# Mutating an antibody Fv against a DUF2147 protein

Target, a DUF2147 domain-containing protein from Pseudomonadota: MLPTTALADGFFGAWARGDGIARVKVERCGAQICMTDTYIRPDVTSEKVGDKVIFDVKPQPDGTLSGSAYDPQRDLRFSVVVTIAGDRMTTKGCVLAVVCKSESWTRIR

Starting antibody Fv: VH: EVQLVESGGGLVQPGGSLRLSCAASGFTYKYNLMHWVRQAPGKGLEWVASIYERLNMRYYADSVKGRFTISADTSKNTAYLQMNSLRAEDTAVYYCARTSSDDDDASYIVYWGQGTLVTVSS VL: DIQMTQSPSSLSASVGDRVTITCRASQSIGDYLAWYQQKPGKAPKLLIYSASKLHSGVPSRFSGSRSGTDFTLTISSLQPEDFATYYCQQQILEDDVKLTFGQGTKVEIK

In silico complex, binder last:
């Protein structure tokens, strides 16, 4: 479905996390989407290059991507909503239904 | 049996510090969202802070942000509240509290400790 | 932030009365609201979670309901042991949305 593929295309690419700690690449991995750390600020030890979060998300009528994600480092599944507006992205992950954390991202050319 | 026991309360002067502890038994701390909730004498309940250590998620009420730090030591099954720069309005009974691990859909509080009193006065 | 406006602040009622306590959320919170009972000198106890679900061991005279952002705790036939203060709490916790309690409703038995 071209509209579904077009919405997911905005998610693919390289992104810098707003805290300045991480840069990632978002790409298809089988039927899912993988976000992989490509750079971690050298003083940080809680993440490393190669760390991955696996997204199983679908486009929604409101223009977001939503579904689930798996963090292998923490062995944790959580719900996720991805919102993309041009070169800006927000990822909102939730556990216990409504205990949530949001991250802001900026596209890298 | 799930039990939560607070300790570390007491009398302290304004500007002072205290560290509260919440020792837990009957469950593993790693998989539970934990809260500190306070109640000033004769007043209502006020949420203070929350931690979900597994995801490094920490949340604070605006009234304590920058002054209080919530933490946990999963090896000791204990949560902590480090309270710095204490003010008279921080005087309260401090409860530690836990959500149910049996309901993945909610952050409601099922388990409460008995509370520990913190008094901030000259 | 989500503010919870609880009413009334206090009420007096007789044994056997139907008692209704309300909370209004300042914005939509779905069904993510809990009700607690607190007796003097004791920690709070959970009564209702997810707006309408009765916690295990809570008497069936307690019930909860939602209409939009308005939430109601009902005690169908007040008992002497129901003297307490009741609090609602919205259950959502996000970076910009803090857990909040209502101001409380003190129920006094005549």
């Amino acid at each position: 479905m071209l509209p579904t593929t077009a919405l997911a295309d905005g998610f693919f690419g390289a992104w810098a996390r707003g805290d300045g700690i991480a840069r990632v690449k978002v790409e298809r991995c089988g039927a899912q989407i993988c976000m992989t750390d490509t750079y971690i600020r050298p003083d940080v030890t809680s993440e490393k290059v190669g760390d991955k979060v696996i997204f199983d998300v679908k486009p929604q009528p409101d223009g977001t991507l939503s579904g689930s994600a798996y963090d292998p480092q923490r062995d944790l599944r959580f719900s996720v909503v991805v919102t993309i507006a041009g070169d800006r992205m927000t990822t909102k992950g939730c556990v216990l239904a409504v205990v949530c954390k949001s991250e802001s991202w900026t596209r890298i050319r | 049996e799930v039990q939560l026991v607070e300790s570390g309360g007491g009398l302290v002067q304004p500007g002072g510090s205290l560290r509260l502890s919440c020792a837990a038994s009957g469950f593993t701390y790693k998989y539970n969202l934990m809260h500190w909730v306070r109640q000033a004498p004769g007043k209502g309940l006020e949420w203070v802070a929350s931690i979900y250590e597994r995801l490094n998620m920490r949340y604070y009420a605006d009234s304590v942000k920058g002054r209080f730090t919530i933490s946990a030591d999963t090896s000791k099954n204990t949560a902590y509240l480090q309270m710095n720069s204490l003010r008279a309005e921080d005087t309260a009974v401090y409860y530690c509290a836990r959500t149910s691990s049996d309901d993945d859909d909610a952050s409601y509080i099922v388990y409460w400790g008995q509370g520990t009193l913190v008094t901030v006065s000259s | 932030d989500i503010q919870m406006t609880q009413s009334p602040s206090s009420l007096s009622a007789s044994v056997g009365d139907r008692v209704t306590i309300t909370c209004r959320a300042s914005q939509s919170i779905g069904d993510y609201l809990a009700w607690y009972q607190q007796k003097p000198g004791k920690a709070p106890k959970l009564l209702i979670y997810s707006a309408s679900k009765l916690h295990s061991g809570v008497p069936s005279r307690f019930s909860g309901s939602r209409s939009g952002t308005d939430f109601t705790l009902t005690i169908s036939s007040l008992q002497p042991e129901d003297f307490a203060t009741y609090y609602c709490q919205q259950q959502i916790l996000e970076d910009d949305v803090k857990l909040t309690f209502g101001q409380g409703t003190k129920v006094e038995i005549k």

The site comprises target strand residues D71, D75, L76, V95, V99, C100 and K101, and loop residues R74, L96, A97 and V98. H: and L: mark the antibody's heavy and light chains, each numbered sequentially; unprefixed residues are the target's. All structures and outcomes are computed, not measured. Each candidate is compared with the template, the best design so far.

## H:R54→E + L:L93→F + L:E94→R + L:D95→Q

Q: H:R54 contacts D75 and L76, L:L93 pairs backbones with V98 and C100, L:E94 salt-bridges K92, and L:D95 contacts K101 and S102. What does replacing them do?

A: Predicted binding is essentially unchanged. H:E54 forms a salt bridge with R74 and H:Y31 gains contacts, perhaps offsetting the loosened grip of CDR-L3. The template stays.

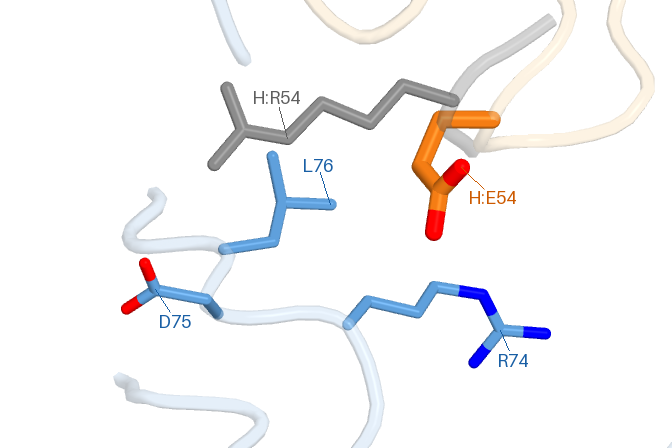
H:R54→E beside R74, D75 and L76, with the old side chain gray, the new orange and target residues blue. Dashes in these pictures mark polar contacts in a single prediction; the text follows the consensus of the predictions, so the two can differ.

## H:L33→A + H:L55→R

Q: H:L33 packs against L96 and V99, and H:L55 against L76. Can alanine and arginine substitute?

A: Predicted binding is greatly reduced, with no reliable pose. Shrinking one leucine and charging the other plausibly weakens hydrophobic packing.

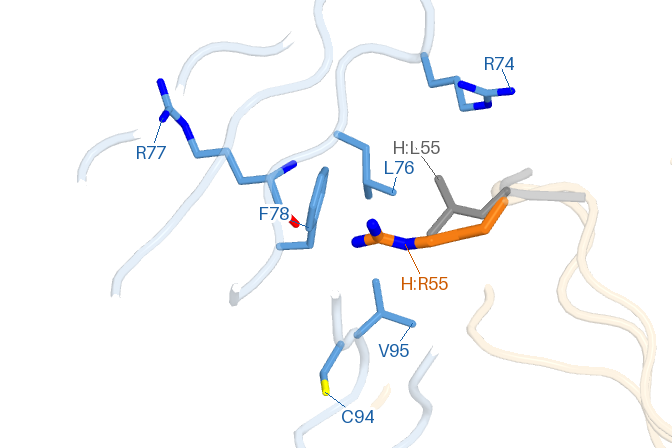
H:L55→R, overlaid on the template's pose, near R74, L76 and V95.

## L:L93→Y + L:E94→W

Q: L:L93 lies against V99, while L:E94 touches K92 and C100. How do aromatics fare here?

A: The candidate scores far below the template and cannot be placed confidently. Adjacent large rings may disturb the loop's backbone pairing.

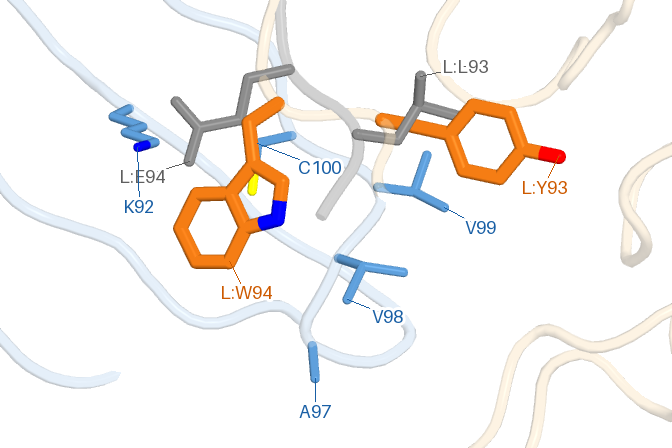
L:L93→Y and L:E94→W near K92, V98, V99 and C100.

## H:R54→Y + H:A106→H + L:E94→I + L:D95→W

Q: H:R54 bonds to D75's backbone, H:A106 grazes L96 and A97, and the acidic pair meets K92 and K101. What follows these swaps?

A: The set is predicted to be strongly deleterious. Its pose is uncertain, so crowding is only a guess.

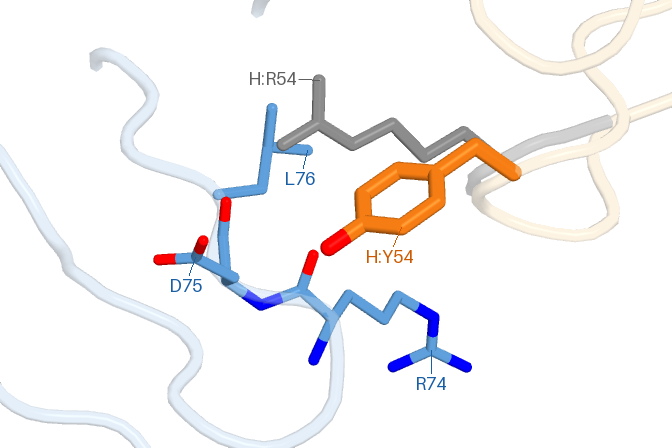
H:R54→Y, overlaid on the template's pose, near R74, D75 and L76.

## H:Y59→G + L:I92→L

Q: H:Y59 covers V99 and hydrogen-bonds to C100's backbone; L:I92 touches V98. What do glycine and leucine do?

A: Predicted binding is sharply reduced, and no clear pose emerges. Glycine may leave a gap and loosen the binder's strand, though the leucine could contribute.

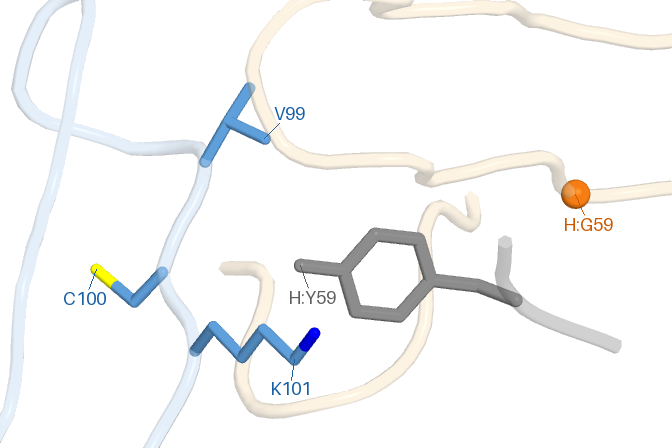
H:Y59→G beside V99, C100 and K101.

## L:L93→F + L:D95→E

Q: L:L93 rests on V99, and L:D95 bonds to S102's backbone. Does enlarging both matter?

A: This pair scores below the template. Both keep their chemical character, hinting that shape matters, but the placement is unreliable.

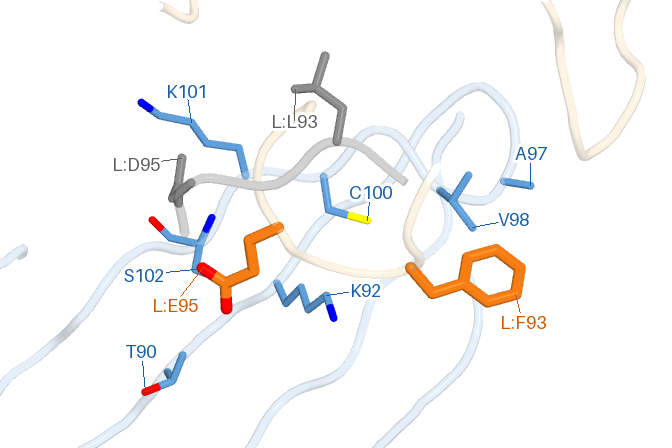
L:L93→F and L:D95→E, overlaid on the template's pose, near V98, C100, K101 and S102.

## H:D105→F + L:L93→F

Q: H:D105 brushes L96 and A97, and L:L93 contacts V98 through C100. What do phenylalanines bring?

A: They are predicted to be deleterious. With the docking uncertain, contacts offer no explanation.

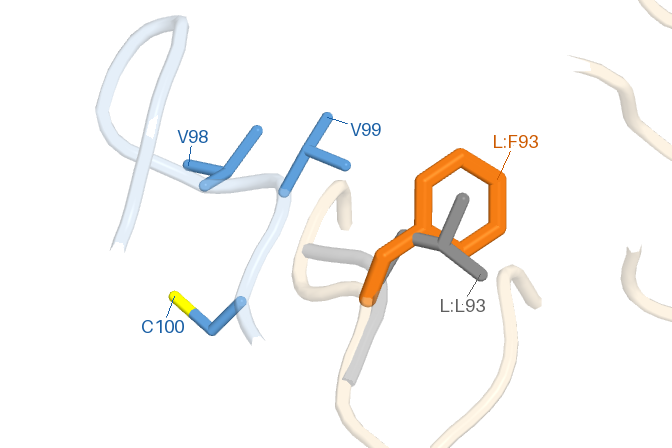
L:L93→F beside V98, V99 and C100.

## H:L33→V + H:Y59→L + H:D105→W + H:A106→V

Q: H:L33 and H:Y59 share V99, while H:D105 and H:A106 skim L96 and A97. How does this hydrophobic set compare?

A: Predicted binding is reduced, without a dependable pose. Added bulk in CDR-H3 may not compensate for smaller side chains around V99.

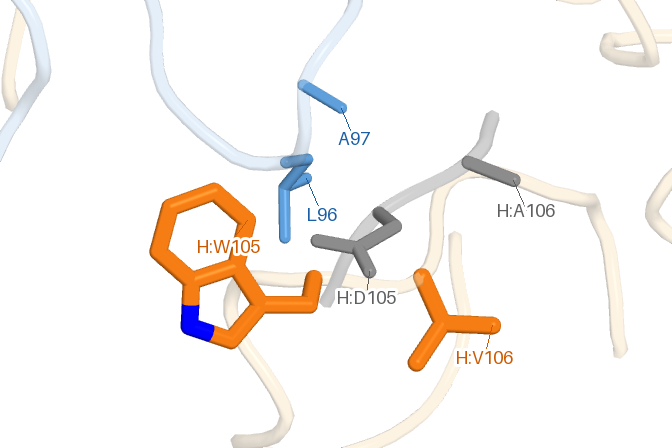
H:D105→W and H:A106→V near L96 and A97.

## H:M57→P + H:Y59→F + H:D103→G + L:Q91→S

Q: H:M57 and H:Y59 contact V99 and C100; H:D103 grazes L96, and L:Q91 grazes V98. What is the combined effect?

A: The candidate scores below the template, its position unresolved. Proline could distort CDR-H2, and phenylalanine lacks tyrosine's hydrogen-bonding hydroxyl.

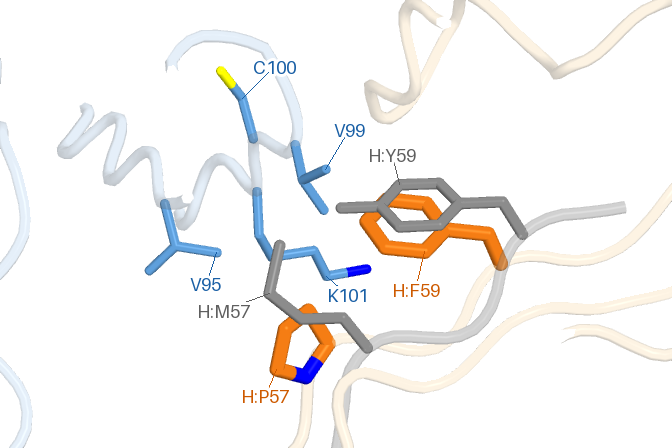
H:M57→P and H:Y59→F near V95, V99, C100 and K101.

## H:Y52→F + H:L55→I + H:Y59→M + H:D103→S

Q: The original residues touch V95, L76, V99 and, faintly, L96, respectively. Where does this candidate land?

A: It is predicted to be neutral, so the template remains. H:F52 adds L96, H:I55 keeps L76, and H:M59 loses steady contact. Gains and losses may cancel.

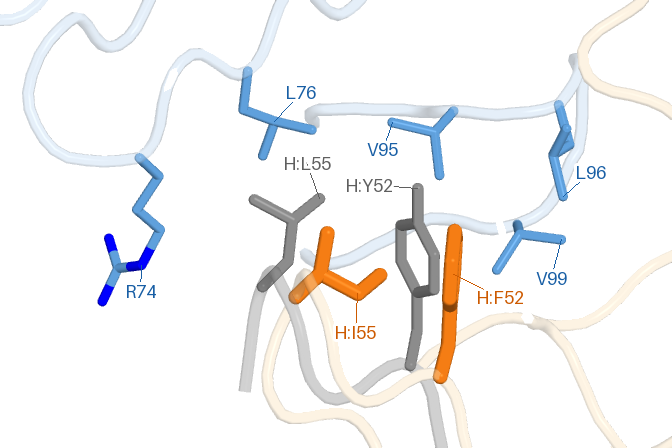
H:Y52→F and H:L55→I near L76, V95, L96 and V99.

## H:Y31→K + H:Y52→F

Q: H:Y31 has no persistent target contact, and H:Y52 packs against V95. What happens when both tyrosines go?

A: Predicted binding is improved, and this becomes the template. H:K31 and H:F52 both reach L76, with H:F52 retaining V95. Lysine's hydrocarbon stem and a ring without a hydroxyl plausibly suit this nonpolar patch, though their contributions are not separated.

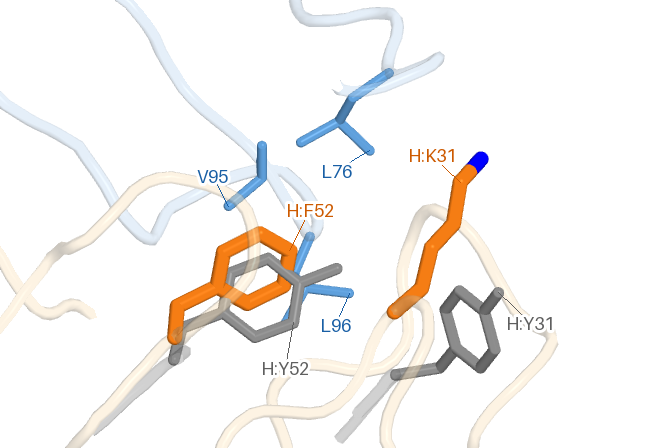
H:Y31→K and H:Y52→F near L76, V95 and L96.

## H:R54→A + H:M57→K + H:T99→H + H:D104→T

Q: In this template, H:R54 hydrogen-bonds to R74, H:M57 spans V99 to K101, H:T99 grazes L96, and H:D104 pairs backbones with L96. What does changing them do?

A: Predicted binding is reduced. H:K31 gains a salt bridge to D75, but the mutated residues make fleeting contacts at most, and H:Y59 disengages. Lysine at H:57 may be unwelcome beside K101.

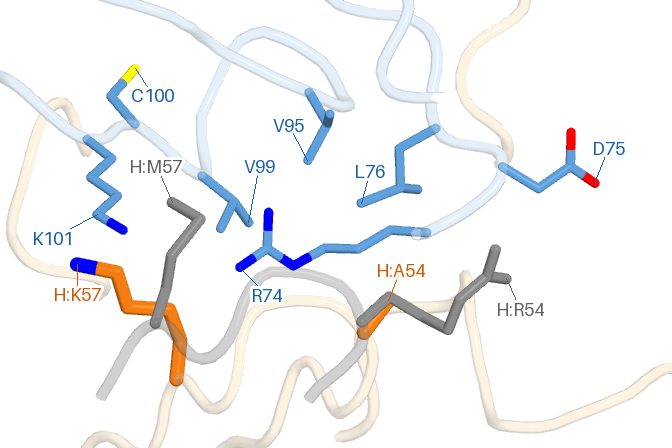
H:R54→A and H:M57→K near R74, L76, V99 and K101.

## H:L33→V + H:R54→F + L:Y32→F + L:L93→Q

Q: H:L33 and L:L93 meet V99, H:R54 bonds to R74, and L:Y32 covers A97 and V98. How do the replacements fare?

A: They score below the template. Most contacts persist, but H:F54 bonds to R74 only through its own backbone, H:Y59 leaves V99, and H:D105 leaves A97. Looser packing may be responsible.

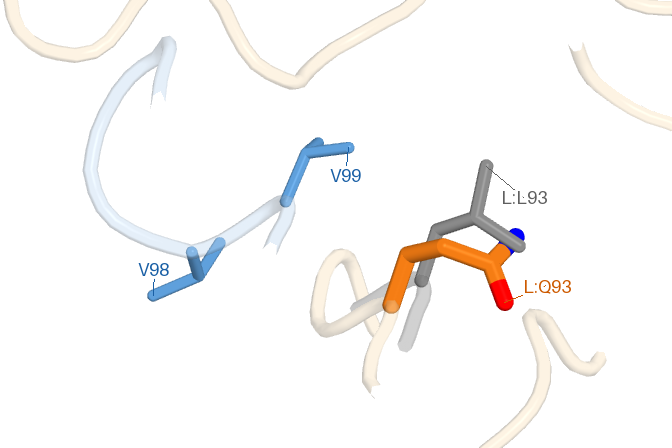
L:L93→Q beside V98 and V99.

## H:K30→L + L:D95→Y

Q: H:K30 lightly touches D75, while L:D95 contacts K101 and S102. What if both charges go?

A: The pair is predicted to be strongly deleterious. H:L30 has no lasting contact, and L:Y95 only brushes C100. Lost charge complementarity or tyrosine's bulk could contribute.

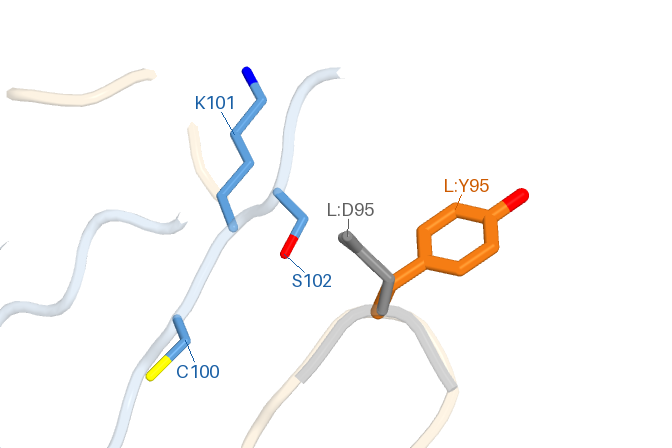
L:D95→Y near C100, K101 and S102.

## H:R54→A + L:D31→N + L:I92→F + L:E94→S

Q: H:R54 bonds to R74, L:D31 has no steady partner, L:I92 touches V98, and L:E94 salt-bridges K92. What results?

A: This candidate scores above the template and replaces it. H:A54 keeps a backbone bond to R74 and packs against L76, L:F92 covers V98, and L:S94 retains C100. L:N31 stays unengaged, while the K92 bridge and L:D95's earlier packing and S102 bond disappear. Removing a positive charge beside R74 or covering V98 more broadly may help, but no mutation is isolated.

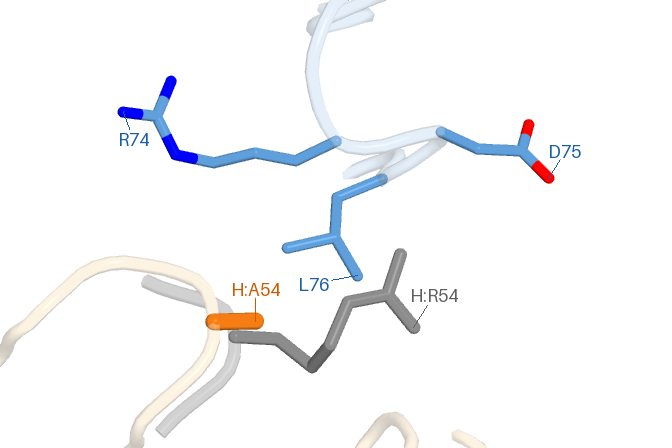
H:R54→A beside R74, D75 and L76.

## H:T99→R + H:S107→I

Q: Both original residues graze L96, and H:S107 also skims V98 and V99. Do longer side chains matter?

A: Predicted binding is about unchanged, and the template is kept. Both now pack against L96, which may already be adequately covered.

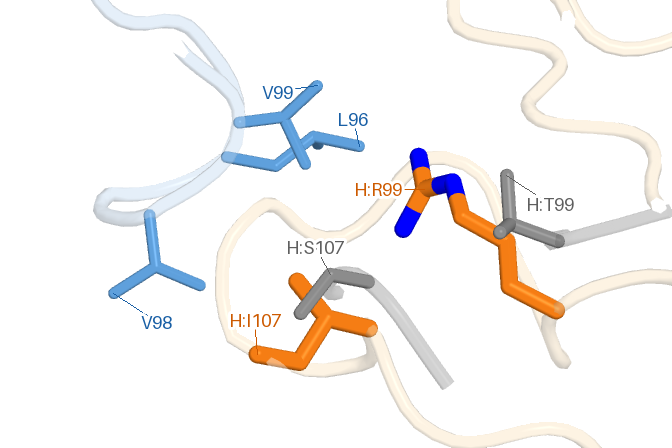
H:T99→R and H:S107→I near L96, V98 and V99.

## H:L33→Y + H:Y59→K + H:D103→S + L:L93→F

Q: H:L33, H:Y59 and L:L93 surround V99, and H:D103 brushes L96. How does this combination compare?

A: It scores far below the template. H:Y33 and L:F93 preserve their contacts, but H:K59 disengages and H:M57 loses V99. The new rings may distort the packing, and lysine may repel K101.

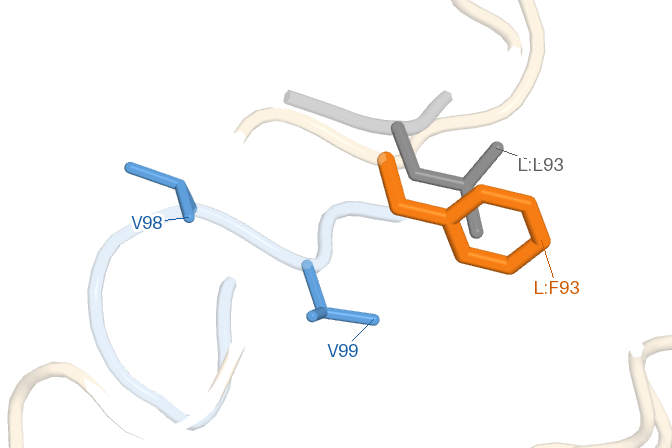
L:L93→F beside V98 and V99.

## What this target wants

The best design carries H:Y31→K + H:Y52→F + H:R54→A + L:D31→N + L:I92→F + L:E94→S. Its predicted binding is far above the start's, with a moderately confident interface.

Final sequence: VH: EVQLVESGGGLVQPGGSLRLSCAASGFTYKKNLMHWVRQAPGKGLEWVASIFEALNMRYYADSVKGRFTISADTSKNTAYLQMNSLRAEDTAVYYCARTSSDDDDASYIVYWGQGTLVTVSS VL: DIQMTQSPSSLSASVGDRVTITCRASQSIGNYLAWYQQKPGKAPKLLIYSASKLHSGVPSRFSGSRSGTDFTLTISSLQPEDFATYYCQQQFLSDDVKLTFGQGTKVEIK

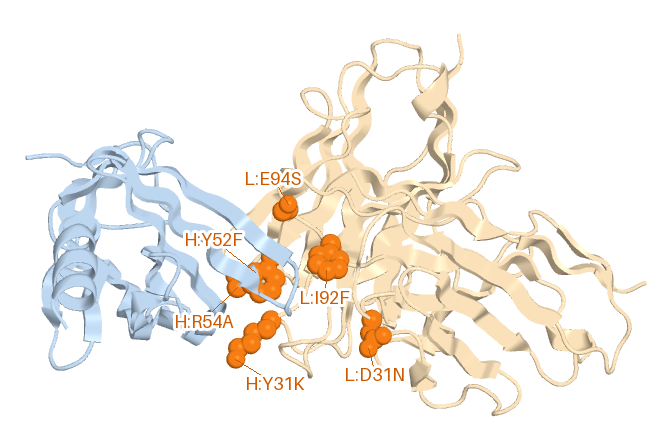
The final complex, with the target pale blue, the binder pale orange and mutated side chains as orange spheres.

The predictions favor close nonpolar packing along V95 to V99: leucines at H:33 and L:93, methionine at H:57, and aromatics at H:52, H:59, L:32 and L:92. L76 is met by H:L55, the small H:A54 and H:K31.

Hydrogen bonds align this surface. L:L93 pairs backbones with V98 and C100, H:D104 does so with L96, and H:Y59 bonds to C100's backbone. L:D95 forms a salt bridge with K101 in the final model, whereas the bridge to K92 appears dispensable.

The predictions disfavor candidates that resize H:L33, put aromatics at L:95, or add positive charge at H:55, H:57 or H:59. Replacing H:Y59 or L:L93 is at best neutral. Since every candidate combines mutations, these single-position preferences remain inferences.